# Substitutions in a minibinder against tick salivary protein 15

Salivary protein 15 is a protein secreted in the saliva of the tick Ixodes scapularis. The site considered here combines a partly hydrophobic helical surface with an adjoining loop and the polar residues of a nearby strand.

Target sequence: NESGPTKADASTADKDTKKNNVQLRFPNYISNHQKLALKLLKICKDSKSSHNSLSSRSSDVINDKYVDFKNCTFLCKHGNDVNVTLNLPEDTPCGPNGQTCAEKNKCVGHIPGC

Starting minibinder, 93 residues: SLFDEELLRHDLREIFRMINRFNRMLREGKESLDRLDRYIQRIIRLVERIERYAEKVRSKELKSRAVRAILRVQLAIQNFDEYKPEWRRKHGQ

Structure prediction before any mutation:
């Protein structure tokens, strides 16, 4: 359970498979994890309203660890430690029973271990 | 175009190789932060080119590989961001 080398033995085998598939930490009710991630990245990149063009090279990132399906937000990083919290699209699933971010009060979010 | 497809196919082979090397550099922990930063910036510039060519090509297969490359780069950036504080603690900085 530590971040030391002993944990690496078990998880290194999974990471060394080097498959083209990307494993994201989204809930299983998200039918296409890669499609959602790409959509959020585009929203993140488009959110630069007054950014200088020289500083806008693609250091913009999203982190699937920081997507909040309960509150329908995600963290968008614009290089140089600038962090912006943005809304998930309203059609984003946020629960296992057809809940979407259009009705945030019904969202369940991510249940760990599922 | 077919020319764009050949360039994209070449870039995709290259970027996956570079991502794997970057992740290995992080695991081995022997590189300076400056060298790691310059290397990830090269990866970022290449994925930007991949994005542009992927918009132009018709091949669904190449578009899918490009999406995976884009997301692998996002994960590599996350790994580097998590690595920096660990590196600084280890080297007293």

All structures and binding effects described here are computed and would need confirmation by experiment.

The starting binder engages mainly through helix 3. Its Val67 and Leu71 rest on the target's helices, its Gln74, Ile77 and Gln78 follow the loop around target Val61, and its Asp81 pairs with target Lys77. Each mutant is built from and compared with the working design, the best-ranked sequence up to that point.

## Helix 3 and the target strand

The first mutant combines Phe16 to Leu, Ile44 to Leu and Asp81 to Arg; relative to the working design, predicted binding deteriorates. Binder Phe16 has no steady contact to lose, but Ile44 rests on target Ser58 and Asp81 forms a salt bridge with target Lys77. The mutant has no reliable pose, so repulsion between the new arginine and that lysine is only a plausible cause.

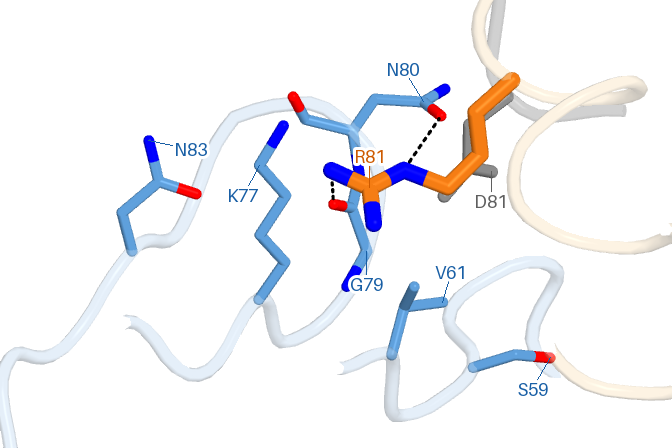
Asp81 to Arg near target Lys77, Gly79 and Asn80, with the old side chain gray, the new one orange and target residues blue. Dashes in these pictures mark polar contacts in a single prediction; only those that persist from model to model count as bonds in the text.

The mutant with Arg68 to Tyr, Ile77 to Trp and Asp81 to Tyr is a weaker predicted binder than the working design. Binder Arg68 originally hydrogen-bonds to the backbone of target Asn20, and Ile77 lies against target Val61. The aromatic replacements cannot be placed with confidence. Their bulk may fit poorly, and tyrosine lacks the charge that pairs Asp81 with target Lys77.

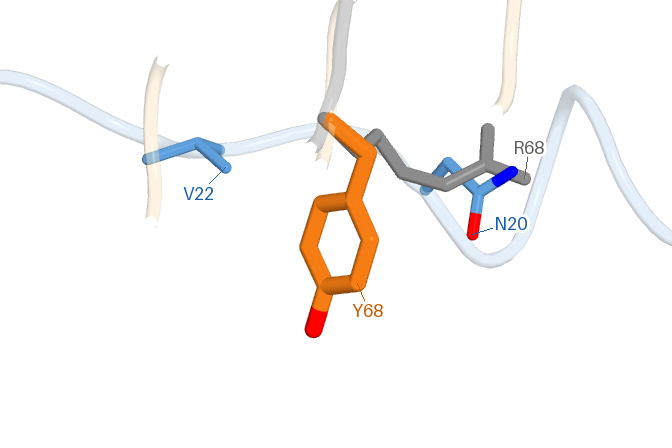
Arg68 to Tyr beside target Asn20 and Val22, with the old binder overlaid on the new pose.

With Arg68 to Asn, Gln74 to Leu and Gln78 to Val, the modelled interaction is undermined, and no dependable pose emerges. In the working design, Gln74 hydrogen-bonds to the backbone of target Ile62, Gln78 meets target Asn63, and Arg68 reaches target Asn20 and Val22. A leucine side chain cannot satisfy exposed backbone groups, which may contribute, although no substitution is isolated.

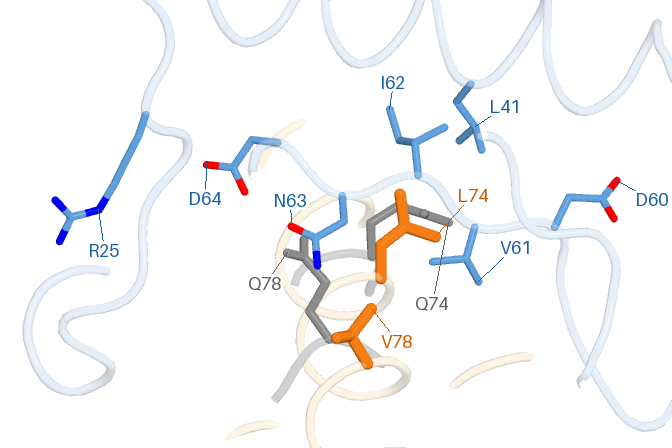
Gln74 to Leu and Gln78 to Val near target Leu41, Val61, Ile62 and Asn63.

## The helical face and its margins

Predicted binding with Arg45 to Phe, Glu48 to Tyr and Leu71 to Tyr worsens. Binder Arg45 has no steady partner and Glu48 only grazes target Ser58, whereas Leu71 nestles among target Val22, Gln34 and Ala37. Tyrosine may be too large for that space, but the mutant's pose is too uncertain to show it.

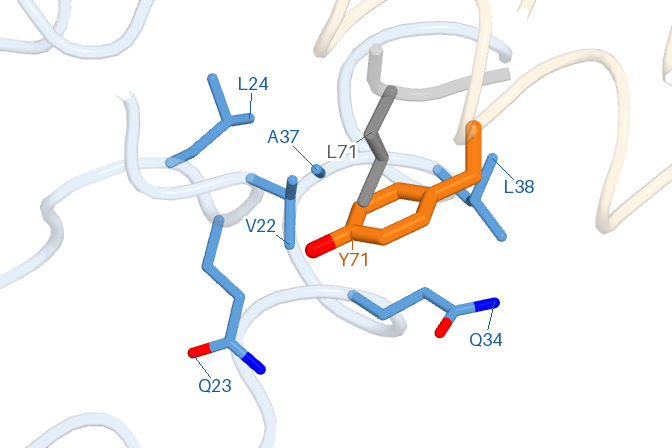
Leu71 to Tyr with target Val22, Gln34, Ala37 and Leu38.

The next mutant carries Val67 to Ser, Arg68 to Thr and Asp81 to Val; computed binding declines, with no trustworthy pose. The original binder residues contact target Leu38, Asn20 and Lys77, respectively. Shortening the first two and removing the charge of the third could loosen both ends of the binding stretch of helix 3.

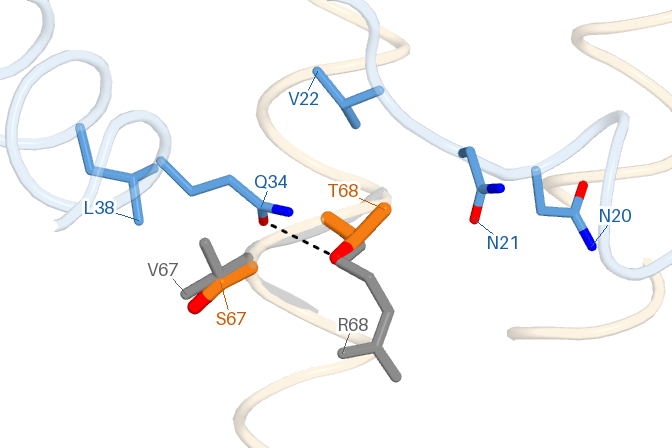
Val67 to Ser and Arg68 to Thr near target Asn20, Val22 and Leu38.

Set against the working design, the mutant with Gln74 to Arg, Leu75 to Met and Glu82 to Gln is predicted to bind about equally. It adopts a different pose, in which binder Arg74 bonds to the backbone of target Asp60 instead of Ile62 and sits near the like charge of target Lys45. Binder Met75 only brushes target Val22, where leucine was packed, and Gln82 gives up a faint contact with target Lys65. Gains and losses may cancel, and the mutant is not kept.

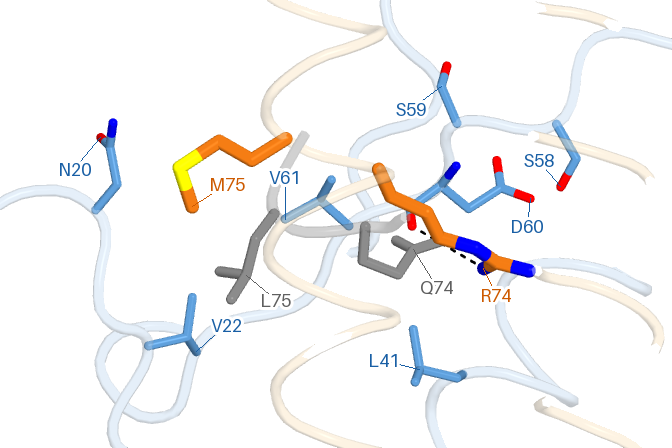
Gln74 to Arg and Leu75 to Met with target Val22, Ser59, Asp60 and Val61.

Together, Ile44 to Asn, Arg68 to His and Leu71 to Thr undermine the predicted interaction. They replace binder side chains that meet target Ser58, Asn20 and the patch around Ala37, respectively, and the new contacts cannot be assigned. The smaller, more polar threonine may cover that patch less well than leucine.

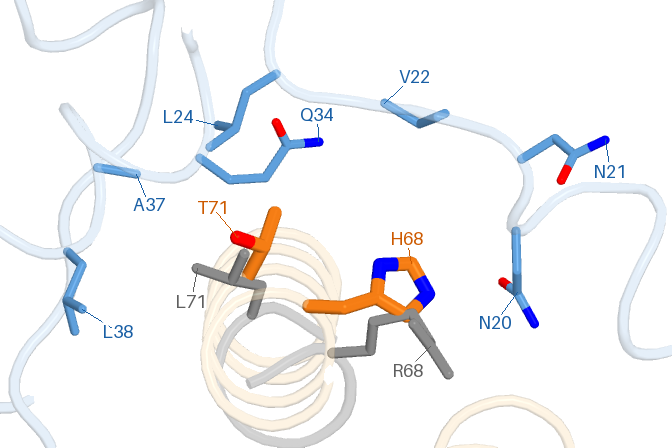
Leu71 to Thr and Arg68 to His near target Asn20, Val22, Gln34 and Ala37.

Binding with Glu51 to Val, Gln74 to Leu and Leu75 to Lys is expected to worsen. No convincing pose results, but the chemistry suggests several costs. Valine cannot keep the salt bridge to target Lys45, leucine cannot keep the hydrogen bond to target Ile62, and lysine puts a charge where the binder had covered target Val22.

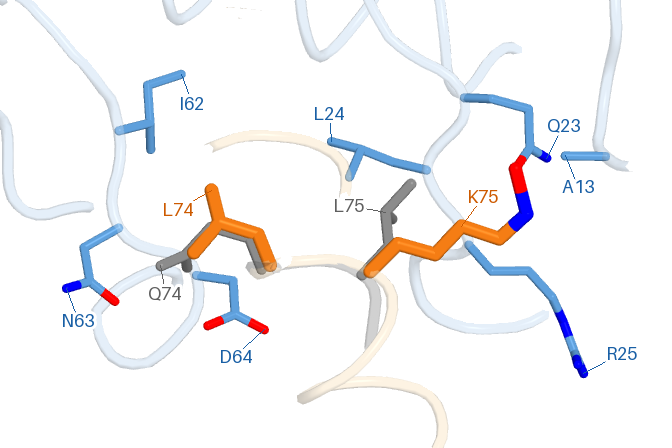
Gln74 to Leu and Leu75 to Lys near target Arg25, Ile62 and Asp64, with the old binder overlaid on the new pose.

Asn20 to Arg is a single substitution in binder helix 1; predicted binding remains essentially unchanged. The asparagine has no steady partner, and the arginine only skims target Asp16. As the pose shifts, binder Glu48 gains hydrogen bonding to target Ser59, while the Glu51 salt bridge and some packing by Ile44 and Leu71 are lost. The starting sequence is still the working design.

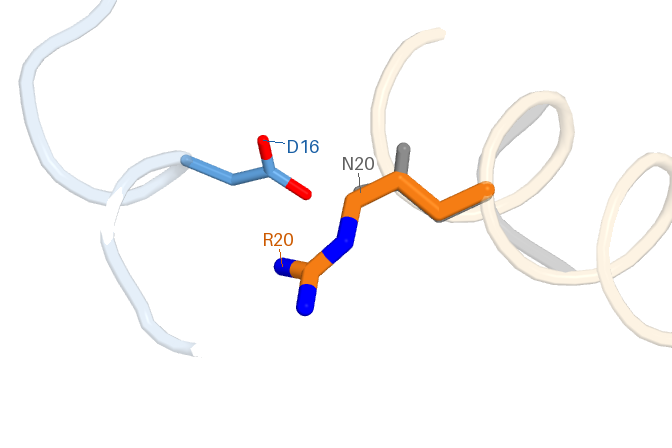
Binder Asn20 to Arg beside target Asp16, with the old binder overlaid on the new pose.

## From target Leu38 to the Val61 loop

The mutant with Val67 to Glu, Ile77 to Lys and Lys84 to Arg is a stronger predicted binder and becomes the working design. Binder Glu67 keeps valine's contact with target Leu38, presumably through its methylene groups. Binder Lys77 trades packing on target Val61 for a salt bridge with target Asp60, while position 84 stays free of steady contacts. The pose shifts, bringing binder Leu71 onto target Leu38 but breaking the bond from binder Gln74 to target Ile62. The new charge pair may help, though its share cannot be separated.

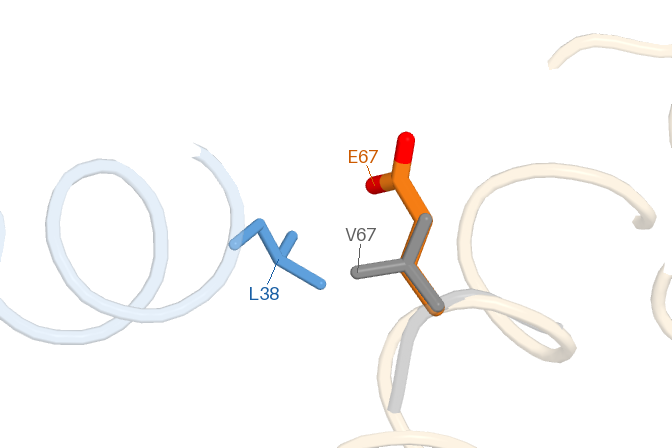
Val67 to Glu against target Leu38, with the old binder overlaid on the new pose.

With Asn20 to Ser, Glu67 to Ile and Arg72 to Tyr in the binder, the modelled interaction is severely undermined. In the working design, Glu67 lies on target Leu38 and Arg72 on target Asn20, which the binder's own Asn20 lightly touches. The mutant cannot be positioned reliably. Isoleucine would seem well suited to a leucine neighbour, so these contacts do not explain so large a loss.

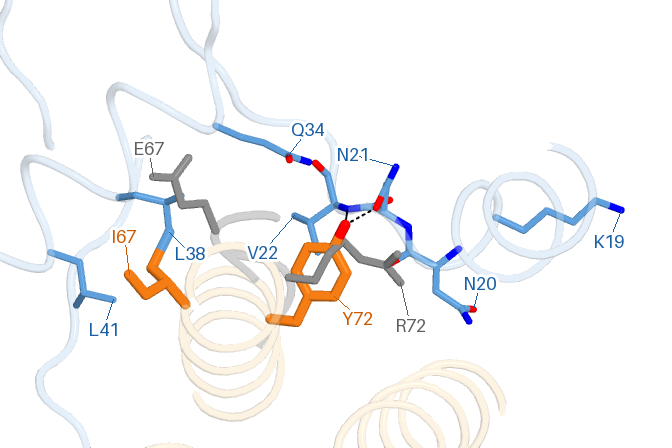
Arg72 to Tyr and Glu67 to Ile near target Asn20, Val22 and Leu38.

Predicted binding with Ile44 to Phe, Arg72 to Ser and Gln78 to Asn improves greatly, and all three are carried forward. Binder Ile44 has no steady contact at this stage, whereas the larger Phe44 reaches target Ser59 and Val61. Binder Asn78 replaces glutamine's glancing contacts with a hydrogen bond to the backbone of target Ile62 and packing on target Asn63. Binder Ser72 gives up target Asn20 and only grazes Val22. In the shifted pose, binder Gln74 regains its bond to target Ile62, suggesting that the substitutions together fit the loop more closely.

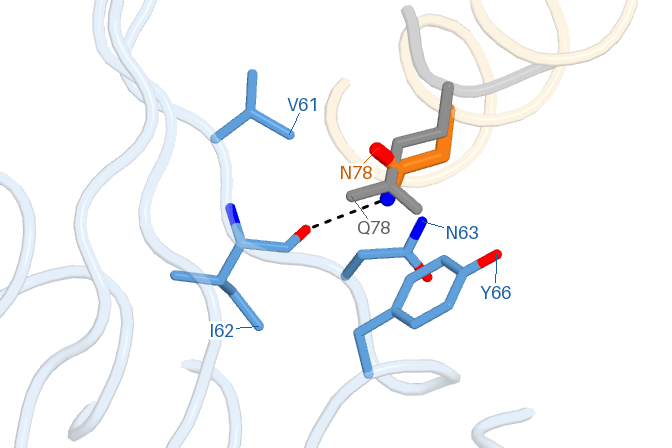
Gln78 to Asn with target Val61, Ile62, Asn63 and Tyr66.

The next mutant carries Gln74 to Asn alone; computed binding improves slightly, and it becomes the working design. Glutamine touches target Leu41 and Val61 and bonds to the backbone at Asp60 and Ile62. Asparagine keeps the Ile62 bond and lies against target Val61 and Ile62, while binder Lys77 gains a bond to the backbone of target Gly79. The shorter amide may let helix 3 settle a little closer to the loop.

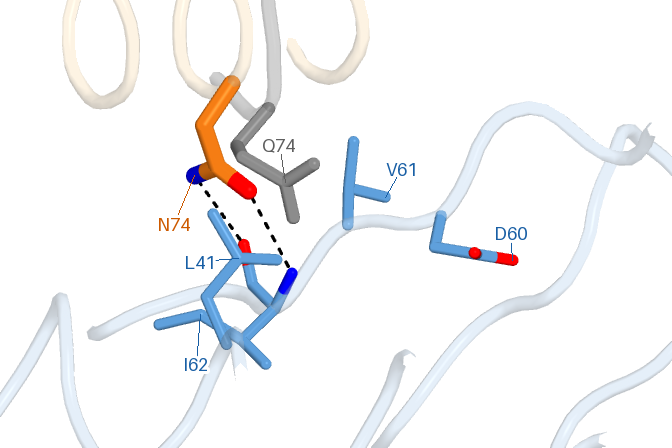
Gln74 to Asn with target Leu41, Asp60, Val61 and Ile62.

## The loops and the polar rim

The Arg84 to Lys mutant, set against the working design, is an equivalent binder in the prediction and is not adopted. Binder Arg84 hydrogen-bonds to target Asn80, which the shorter lysine scarcely reaches, and binder Lys77 also loses its bond there. New contacts elsewhere, including a salt bridge from binder Arg24 to target Asp14, may compensate.

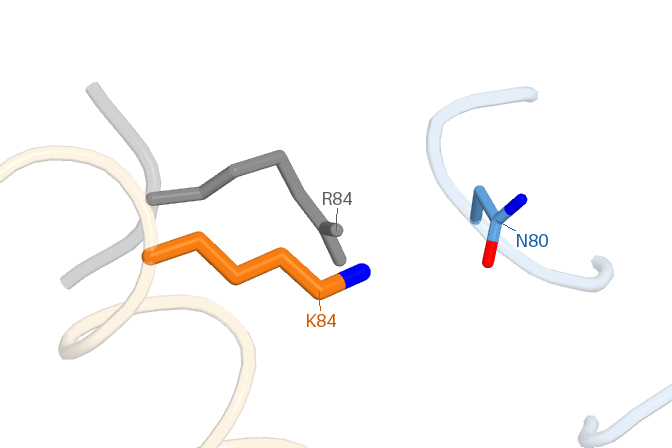
Arg84 to Lys beside target Asn80.

Under Glu61 to Arg, Arg68 to Asn and Lys77 to Arg, the predicted strength of the interaction is undisturbed. Binder positions 61 and 68, previously without steady partners, now form a salt bridge with target Asp14 and a hydrogen bond with target Gln34, respectively. Binder Arg77 preserves lysine's contacts with target Val61, Gly79 and Asn80. The added polar contacts may do little more than replace water, and the working design stays as it is.

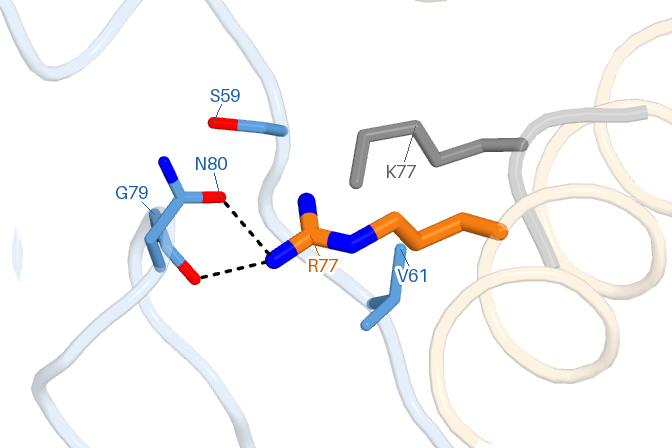
Binder Lys77 to Arg with target Ser59, Val61, Gly79 and Asn80.

Modelled binding with Leu75 to Arg, Asn78 to Val and Asn79 to Asp holds. Binder Leu75 has no steady contact by now, but Arg75 reaches target Val22, the Gln23 backbone and the carboxylate of Asp64, while approaching the like charge of Arg25. Binder Val78 lies against target Val61 and Asn63 without the backbone bond to Ile62, and position 79 remains unengaged. The new contacts may offset the lost bond, and the mutant is not carried forward.

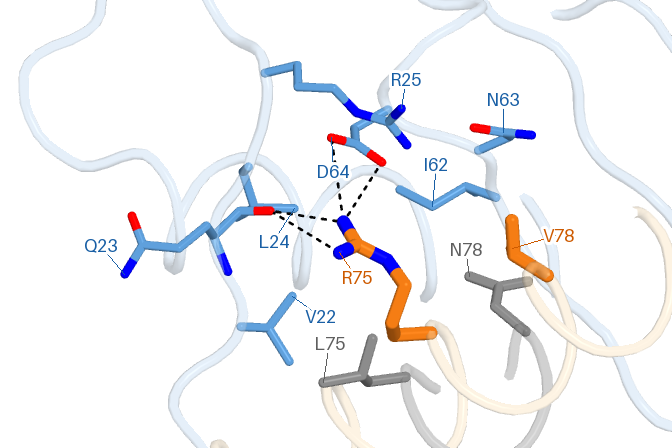
Leu75 to Arg and Asn78 to Val near target Val22, Arg25, Asn63 and Asp64.

Another mutant combines Phe44 to Asp, Arg68 to Asn and Asn74 to Gln; predicted binding persists at about the same level. Binder Asp44 replaces ring packing with a hydrogen bond to target Ser59, and the previously free position 68 bonds to the target backbone at Asp16 and Val22. Binder Gln74 keeps the bond to target Ile62 and again reaches Asp60 and Leu41. The pose shifts, adding helix 1 packing on target Ala10 and Ala13 while shedding some helix 3 contacts. This apparently even exchange leaves the working design in place.

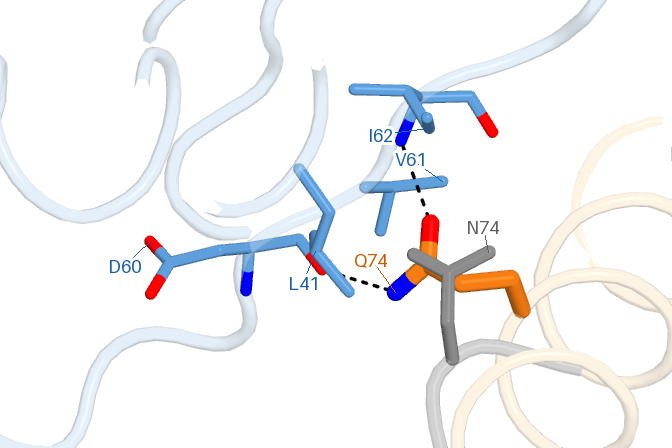
Asn74 to Gln with target Leu41, Asp60, Val61 and Ile62.

## The interface as a whole

The best design is the one obtained with Gln74 to Asn, which also carries Ile44 to Phe, Val67 to Glu, Arg72 to Ser, Ile77 to Lys, Gln78 to Asn and Lys84 to Arg. It is predicted to bind far better than the start, and its interface is modelled with confidence.

Final sequence: SLFDEELLRHDLREIFRMINRFNRMLREGKESLDRLDRYIQRIFRLVERIERYAEKVRSKELKSRAERAILSVNLAKNNFDEYRPEWRRKHGQ

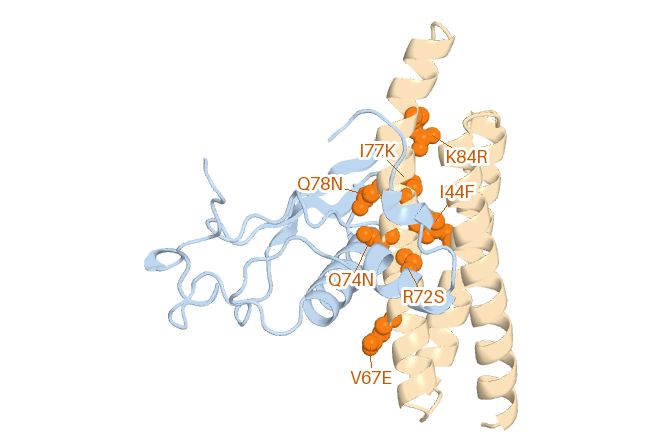
The final complex, with the target pale blue, the binder pale orange and side chains that differ from the start as orange spheres.

At the target's Val61 loop, the predictions favor binder side chains that hydrogen-bond to the Ile62 backbone. Asparagine does so at both 74 and 78, although only its slight advantage over glutamine at 74 is shown in isolation, and valine at 78 is tolerated in one combination. Phenylalanine at binder position 44 covers target Ser59 and Val61, but aspartate can also serve in a shifted pose.

On the helical face, the predictions favor binder Leu71 against target Val22, Gln34, Ala37 and Leu38, with binder Ile70 and Glu67 also covering Leu38. A long basic side chain at binder position 77 lies across target Val61 and reaches Gly79 and Asn80, despite the nearby target Lys77. Around this core, binder Glu51, Asp81 and Glu82 pair with target Lys45, Lys77 and Lys65, respectively.

The predictions disfavor combinations that remove the binder's acid at 81, place leucine at 74, or replace Leu71 with tyrosine or threonine, though none of these substitutions is tested alone. Extra contacts at the rim, including those from helix 1, bring no clear predicted gain.